Biochemist: The target is the CRISPR-associated endoribonuclease Cas2: MLILVTYDVRTSSIGGTKRLRKVSKICQNYGQRVQNSVFECIVDSAQFTELKYTLEKTIDVQEDSLRFYRLGENHKNKVTHIGTKESIDIEDPLIF

The starting nanobody is: QVQLQESGGGVVGPGGSLRLACAFSGRTSGINAFAWFRQTPGEERDFVAAITVSAGRLSYGDFVEGRFTITRDNAKNTVNLQMNFLKPEDTADYYCAALEIIESLELKAYWGQGTQVTVSS

Folding the sequences together gives this model.
Amino acid sequence: MLILVTYDVRTSSIGGTKRLRKVSKICQNYGQRVQNSVFECIVDSAQFTELKYTLEKTIDVQEDSLRFYRLGENHKNKVTHIGTKESIDIEDPLIF
Amino acid sequence: QVQLQESGGGVVGPGGSLRLACAFSGRTSGINAFAWFRQTPGEERDFVAAITVSAGRLSYGDFVEGRFTITRDNAKNTVNLQMNFLKPEDTADYYCAALEIIESLELKAYWGQGTQVTVSS
Repeated sequence: MLILVTYDVRTSSIGGTKRLRKVSKICQNYGQRVQNSVFECIVDSAQFTELKYTLEKTIDVQEDSLRFYRLGENHKNKVTHIGTKESIDIEDPLIF
Repeated sequence: QVQLQESGGGVVGPGGSLRLACAFSGRTSGINAFAWFRQTPGEERDFVAAITVSAGRLSYGDFVEGRFTITRDNAKNTVNLQMNFLKPEDTADYYCAALEIIESLELKAYWGQGTQVTVSS
């Protein structure tokens, strides 16, 4: 499945620069950077579960955010958000 | 803004083949992927296939089962969907999309108008 991973790590917070470097390094194991905070990943279900778990353990959910856009899923699991700054529900048809 | 126009839909018998084309024009900078979706009346759009702009990586919906192939032709500014071994359940409107992660980190889709595929039993 194709996953677009986006992240926003608060680098001004304690440990933020280290968390940013770790997030980026983890994402590089699963895909390629296409923007400063965006990676394109091709993974199976097990790899996606591992990616989510590893990134969740790395970020500070009170300071940072993660979002996963799944292009191989049709409806309920198109978007997964972890952390702060949850946006409008992307399950709305205007995104897809 | 990017503009998309699908073509190549039509009527075919079960087991038949069709090749859909999506011509894209306008601004393509910043586009992360091109994709095909399909929709039957009263249902949500189903993901069919995608190809990434940066690395040309491919993704297919599970129902494709190896029957469809997405390709990109940069010289012609097209994204094509070769559909083989078509089944009646493949009957739908097929939509091309360009996908962009915009500045707010939201995924935005730009849609074509669609092309009808009918697989008659």

Structural biologist: All structures and binding effects here are computed, and would need experiments to confirm them.

Biochemist: Numbering sequentially along each chain, what does L105E in the nanobody's CDR3 do?

Structural biologist: The modelled interface deteriorates sharply, leaving no reliable pose. In the parent, L105 rests against target T6, and its backbone hydrogen-bonds to target R67 and Y69. Glutamate probably brings a charge that is costly to bury beside those strands.

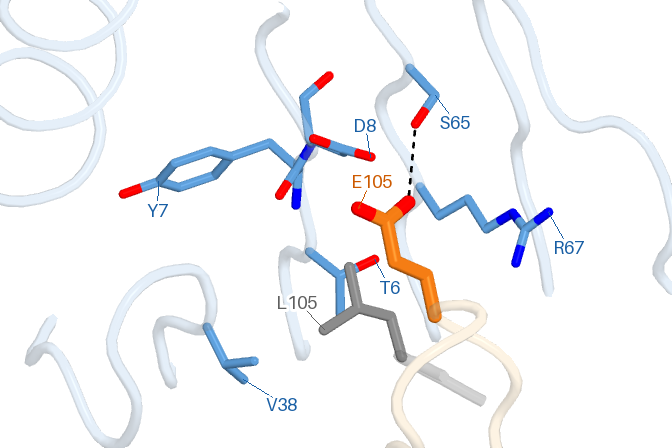
L105E near target T6, D8 and R67, with the old side chain gray, the new one orange and target residues blue. Only one of the repeated predictions is pictured each time, with dashes for its possible hydrogen bonds; the text counts only contacts that most of the models share.

Biochemist: What about L105V?

Structural biologist: It is predicted to destabilize the complex greatly, again without a dependable pose. Valine stays hydrophobic, but is shorter and branches next to the backbone, so it may fit poorly against target T6.

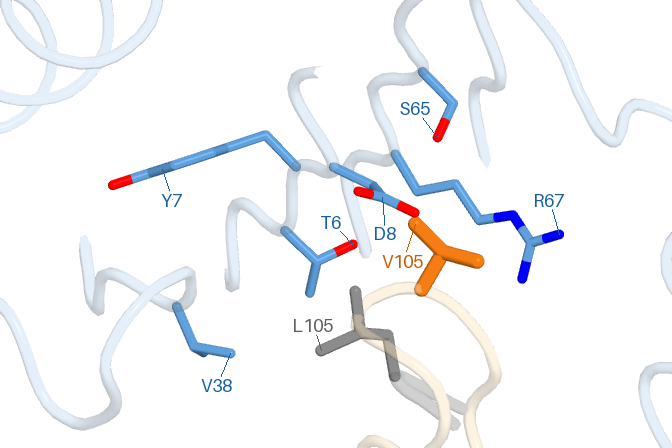
L105V with target T6, V38 and R67.

Biochemist: And L105I?

Structural biologist: The modelled interface deteriorates, though less severely, and the pose is uncertain. Isoleucine matches leucine's size but branches like valine, which suggests that shape matters here. L105 stays.

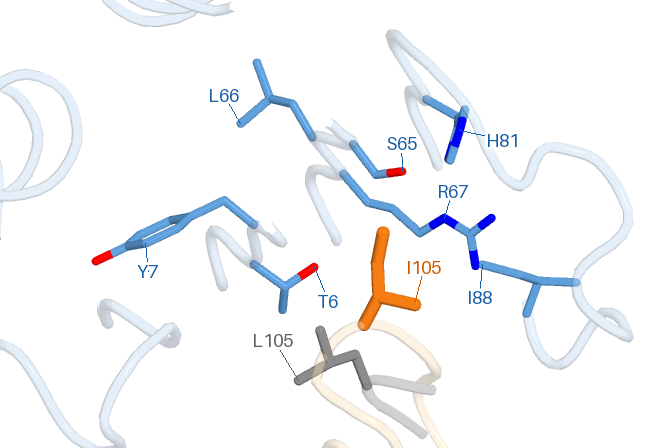
L105I with target T6, S65 and R67.

Biochemist: How does L58I in CDR2 fare together with I101L in CDR3?

Structural biologist: The pair is predicted to destabilize the complex heavily, and no trustworthy pose emerges. The parent's L58 only grazes target I42, whereas I101 nestles among target L4, T6, V38 and Y69. Reshaping that central side chain is the likelier cause, but the swaps aren't separated.

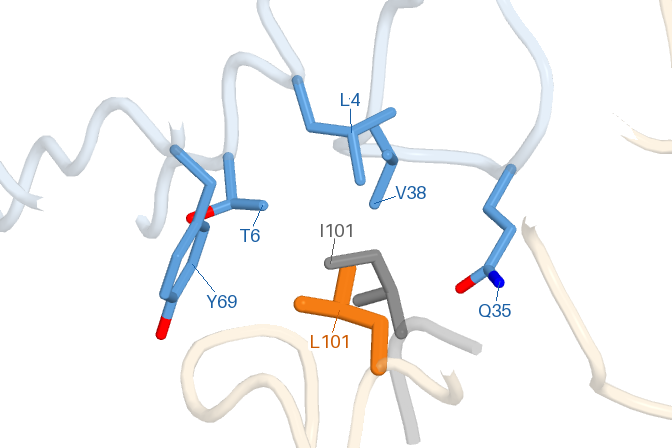
I101L with target L4, T6, V38 and Y69.

Biochemist: What happens with S104G in CDR3?

Structural biologist: The modelled interface deteriorates, and the nanobody's placement becomes uncertain. S104 has no lasting contact with the target, so lost contacts don't explain it. Glycine may loosen the loop that presents I101 and L105.

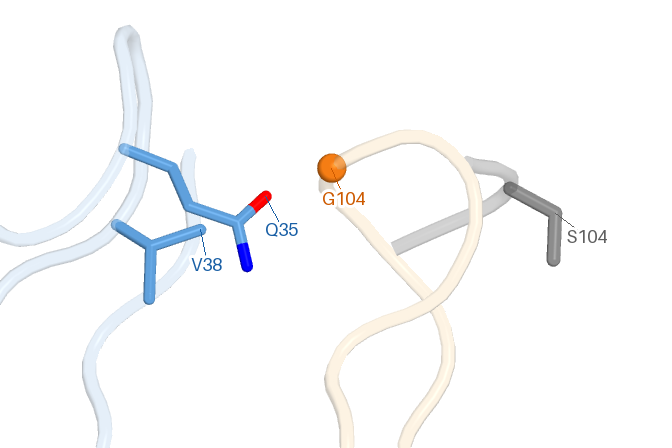
S104G laid onto the parent's pose, near target Q35 and V38.

Biochemist: Suppose A55R in CDR2 comes with L99F in CDR3.

Structural biologist: That design is predicted to destabilize the complex severely, with no credible pose. A55 just brushes target Q32, while L99 lies against target L71 and F96. Both replacements are bulkier, and either might crowd the interface.

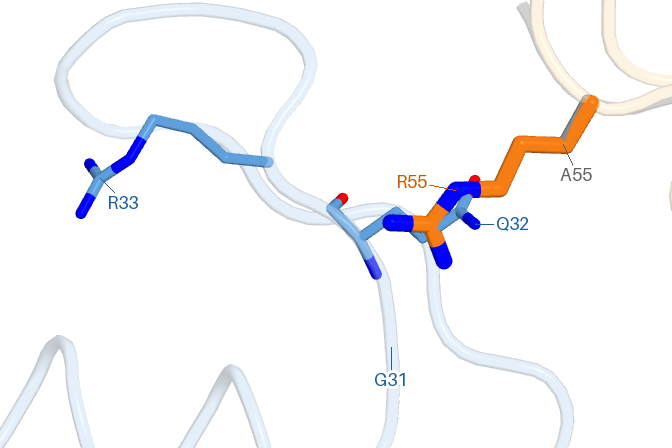
A55R laid onto the parent's pose, near target G31, Q32 and R33.

Biochemist: What about N32L and A33V in CDR1?

Structural biologist: The modelled interface improves greatly. N32 only skims target V34, Q35 and E40, and A33 makes no consistent contact. Now L32 sits against target V34, and V33 reaches target L2. Both plausibly cover exposed hydrophobic strand surface, though their shares are unknown. This design becomes the parent.

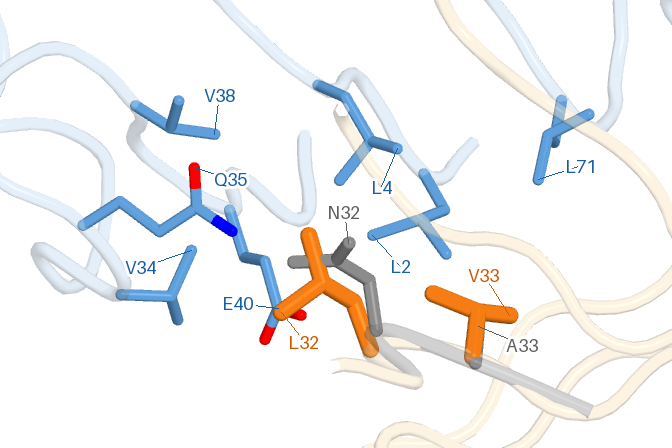
N32L and A33V with target L2, L4, V34 and E40.

Biochemist: From there, what does L32T do?

Structural biologist: It is predicted to destabilize the complex. Leucine's packing on target V34 gives way to glancing contacts with target L4, V34 and E40. Threonine seems too short and polar for this patch, so L32 stays.

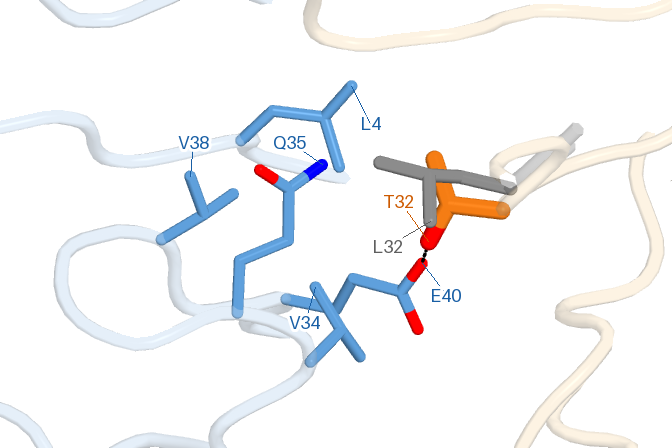
L32T with target L4, V34 and E40.

Biochemist: And I101H with L107W, both in CDR3?

Structural biologist: The modelled interface deteriorates. The pose moves, and H101 keeps target V38 and meets Q35 but gives up L4, T6 and Y69. W107 takes over those three, yet loses L107's backbone hydrogen bond to target Y69. The nanobody's V33 and T52 leave target L2, and a new salt bridge from its R57 to target E40 apparently cannot compensate.

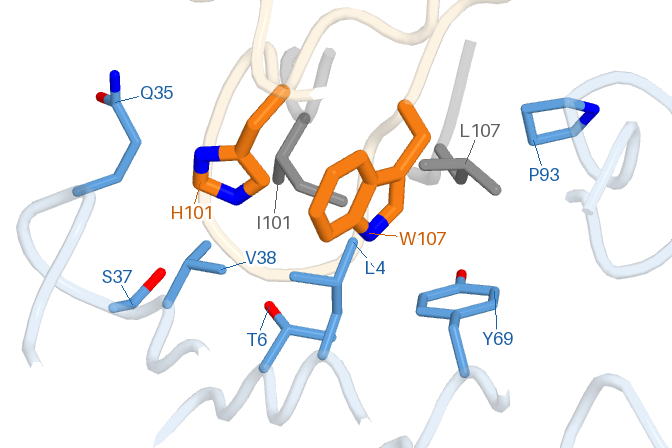
I101H and L107W with target L4, T6, V38 and Y69.

Biochemist: How about F34Y in CDR1 with E106P in CDR3?

Structural biologist: A large destabilization of the complex is predicted. Neither residue at 34 engages the target steadily. P106 packs against target I88, where E106 made only light contacts nearby, but neighbouring L105 loses its backbone hydrogen bond to target Y69, and V33 leaves target L2. Proline may distort the backbone pairing, although F34Y could contribute.

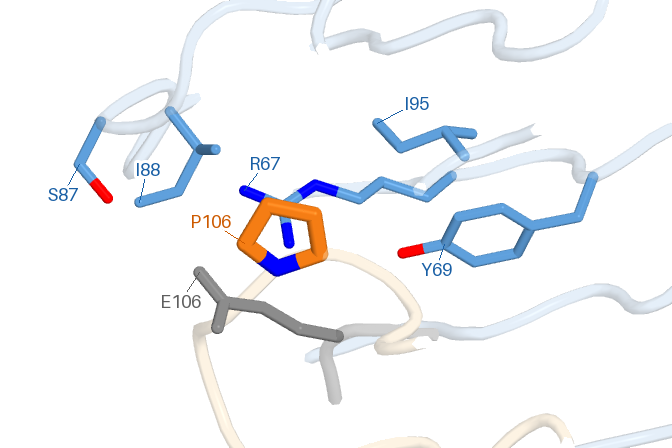
E106P with target R67, Y69 and I88.

Biochemist: What does L99T do alone?

Structural biologist: The modelled interface deteriorates markedly. L99 leans on target L71, which threonine fails to hold. The nanobody shifts, its framework F47 also loses L71, and its W111 loses target F96. Leucine therefore seems to support a wider hydrophobic patch.

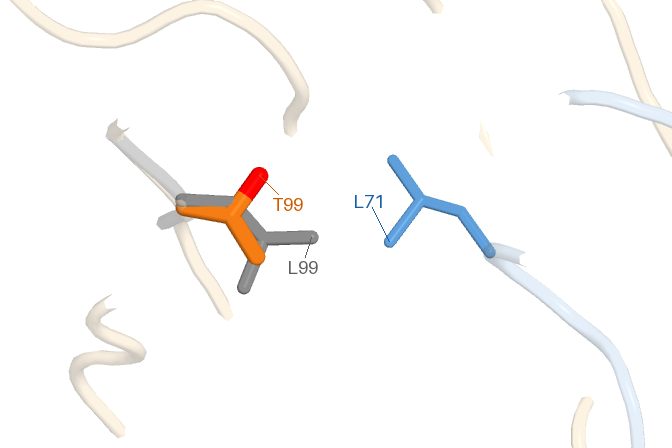
L99T with target L71.

Biochemist: And S54A in CDR2 with L105Q?

Structural biologist: The modelled interface is essentially unchanged, so the parent stays. Either residue at 54 only brushes target Q32, V34 and E40. Q105 still packs on target T6, bonds through its backbone to R67 and Y69, and adds hydrogen bonds to T6 and S65. Being neutral and unbranched near the backbone may let it fit, with the new bonds merely repaying the cost of burying an amide.

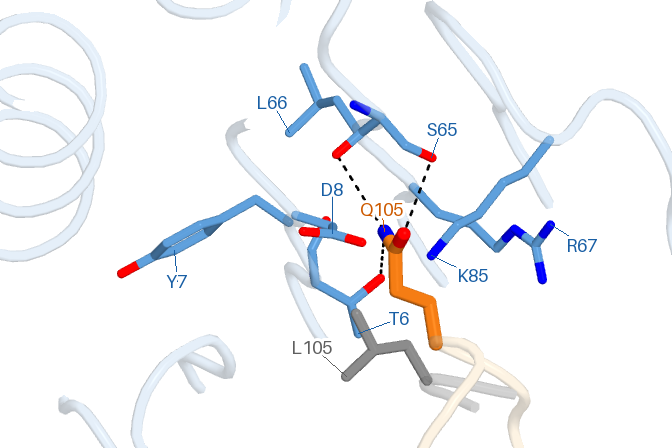
L105Q with target T6, Y7, S65 and R67.

Biochemist: What about K108I in CDR3?

Structural biologist: It is predicted to stabilize the complex, and becomes the parent. Neither side chain touches the target consistently, so contacts offer no explanation. Isoleucine might favor an extended backbone beside L107, or removing the charge might help.

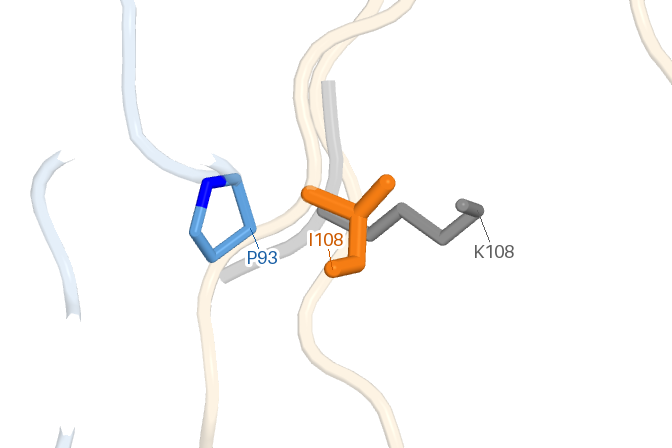
K108I near target P93.

Biochemist: How does V33F compare with that parent?

Structural biologist: The modelled interface holds about level. F33 keeps target L2 and adds L4 and L71, but the nanobody's L99 trades target L71 for F96, and its I101 loses target T6. The ring seems to redistribute packing without a net gain, and V33 stays.

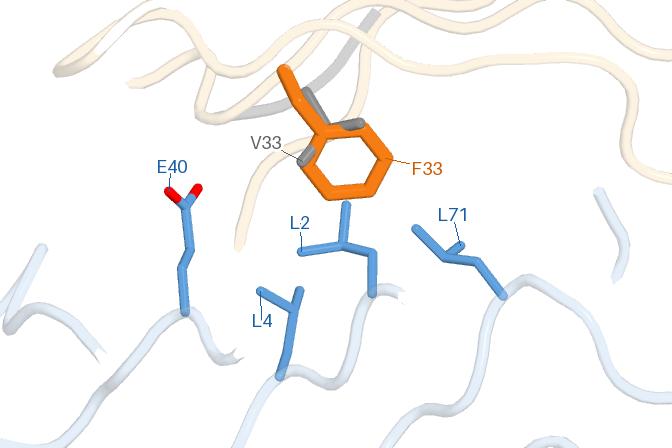
V33F with target L2, L4 and L71.

Biochemist: And G30D in CDR1?

Structural biologist: This swap is predicted to destabilize the complex. Glycine lightly touches target Q35, and aspartate has no stable contact. So small a loss explains little; the loop may need glycine's conformational freedom.

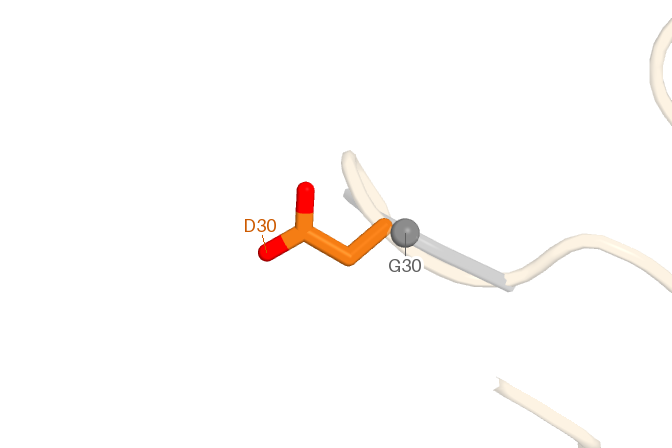
G30D, with no target residue close enough to be drawn.

Biochemist: What if L32I and L105I are combined?

Structural biologist: The modelled interface deteriorates substantially. Residue 32 moves from target V34 to L4. Residue 105 leaves target T6 for S65 and R67, retaining only its backbone bond to Y69. The nanobody's V33 and S59 lose target L2, while its T52 and R57 gain polar bonds to target E40. L105I was unfavorable alone in the starting design, so L32I's part is unclear.

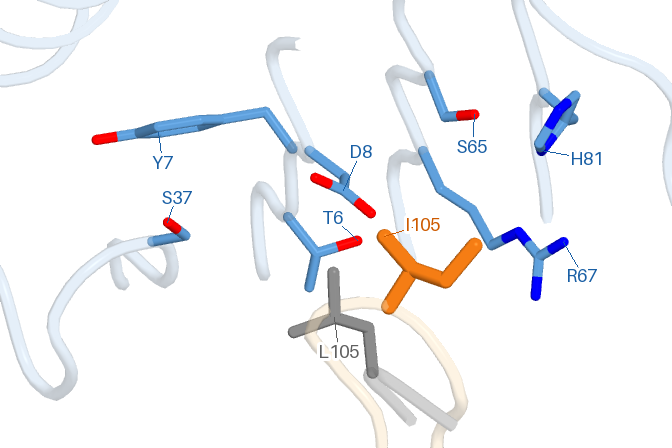
L105I with target T6, S65 and R67.

Biochemist: What does G30R do?

Structural biologist: The prediction is that it destabilizes the complex. Arginine only grazes target Q35, as glycine does, while the nanobody's F47 loses target L71 and its S59 loses a hydrogen bond to the backbone of target L2. With both charges unfavorable at 30, loop shape may be what matters.

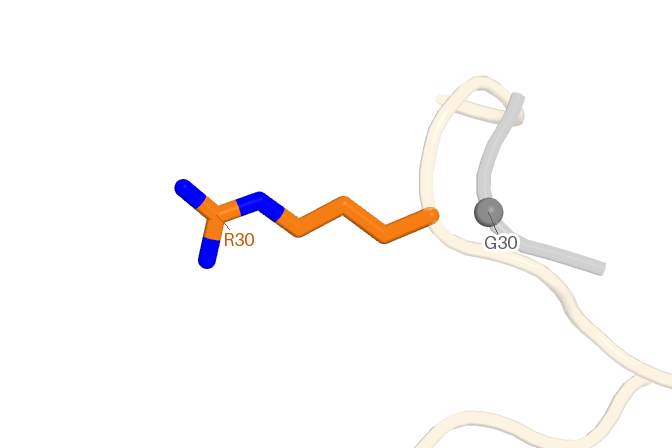
G30R, with no target residue near enough to be shown.

Biochemist: Which design is best overall?

Structural biologist: The one carrying N32L, A33V and K108I. Its modelled interface improves greatly on the start, though confidence in it is moderate. Its sequence is: QVQLQESGGGVVGPGGSLRLACAFSGRTSGILVFAWFRQTPGEERDFVAAITVSAGRLSYGDFVEGRFTITRDNAKNTVNLQMNFLKPEDTADYYCAALEIIESLELIAYWGQGTQVTVSS

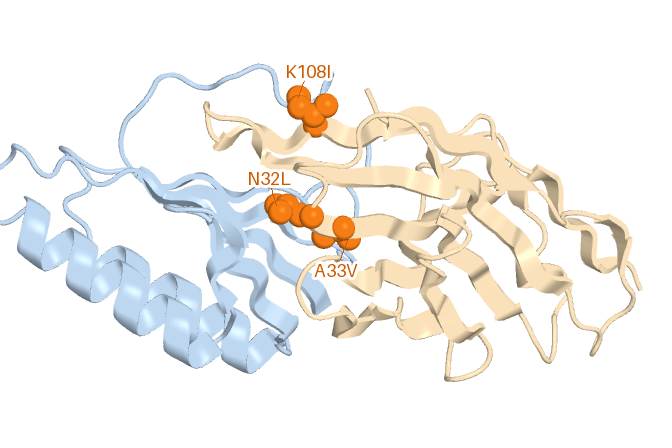
The whole final complex, with the target pale blue, the nanobody pale orange and the side chains that differ from the start as orange spheres.

Biochemist: So what does this target want from a binder?

Structural biologist: The predictions favor hydrophobic cover for its strands, supported by backbone hydrogen bonds. In CDR3, that means I101 among target L4, T6, V38 and Y69, L99 against target L71, and L105 and L107 pairing with the strand bearing target R67 and Y69. Position 105 suits leucine, and accepts glutamine alongside S54A. Isoleucine is favored over lysine at 108, for unclear reasons.

In CDR1, they favor leucine at 32 against target V34, and valine or phenylalanine at 33 against target L2. The nanobody's T52, R57 and S59 engage target L2, E40 and I42, while its framework F37, F47 and W111 cover target L71, G72 and F96.

They disfavor glutamate, valine or isoleucine at 105, threonine at 32 or 99, glycine at 104, and either charged replacement for G30. Changing I101 or putting proline at 106 also looks risky, though both appear only in paired swaps. Extra polar bonds to target E40 do not rescue designs that give up hydrophobic packing or backbone pairing.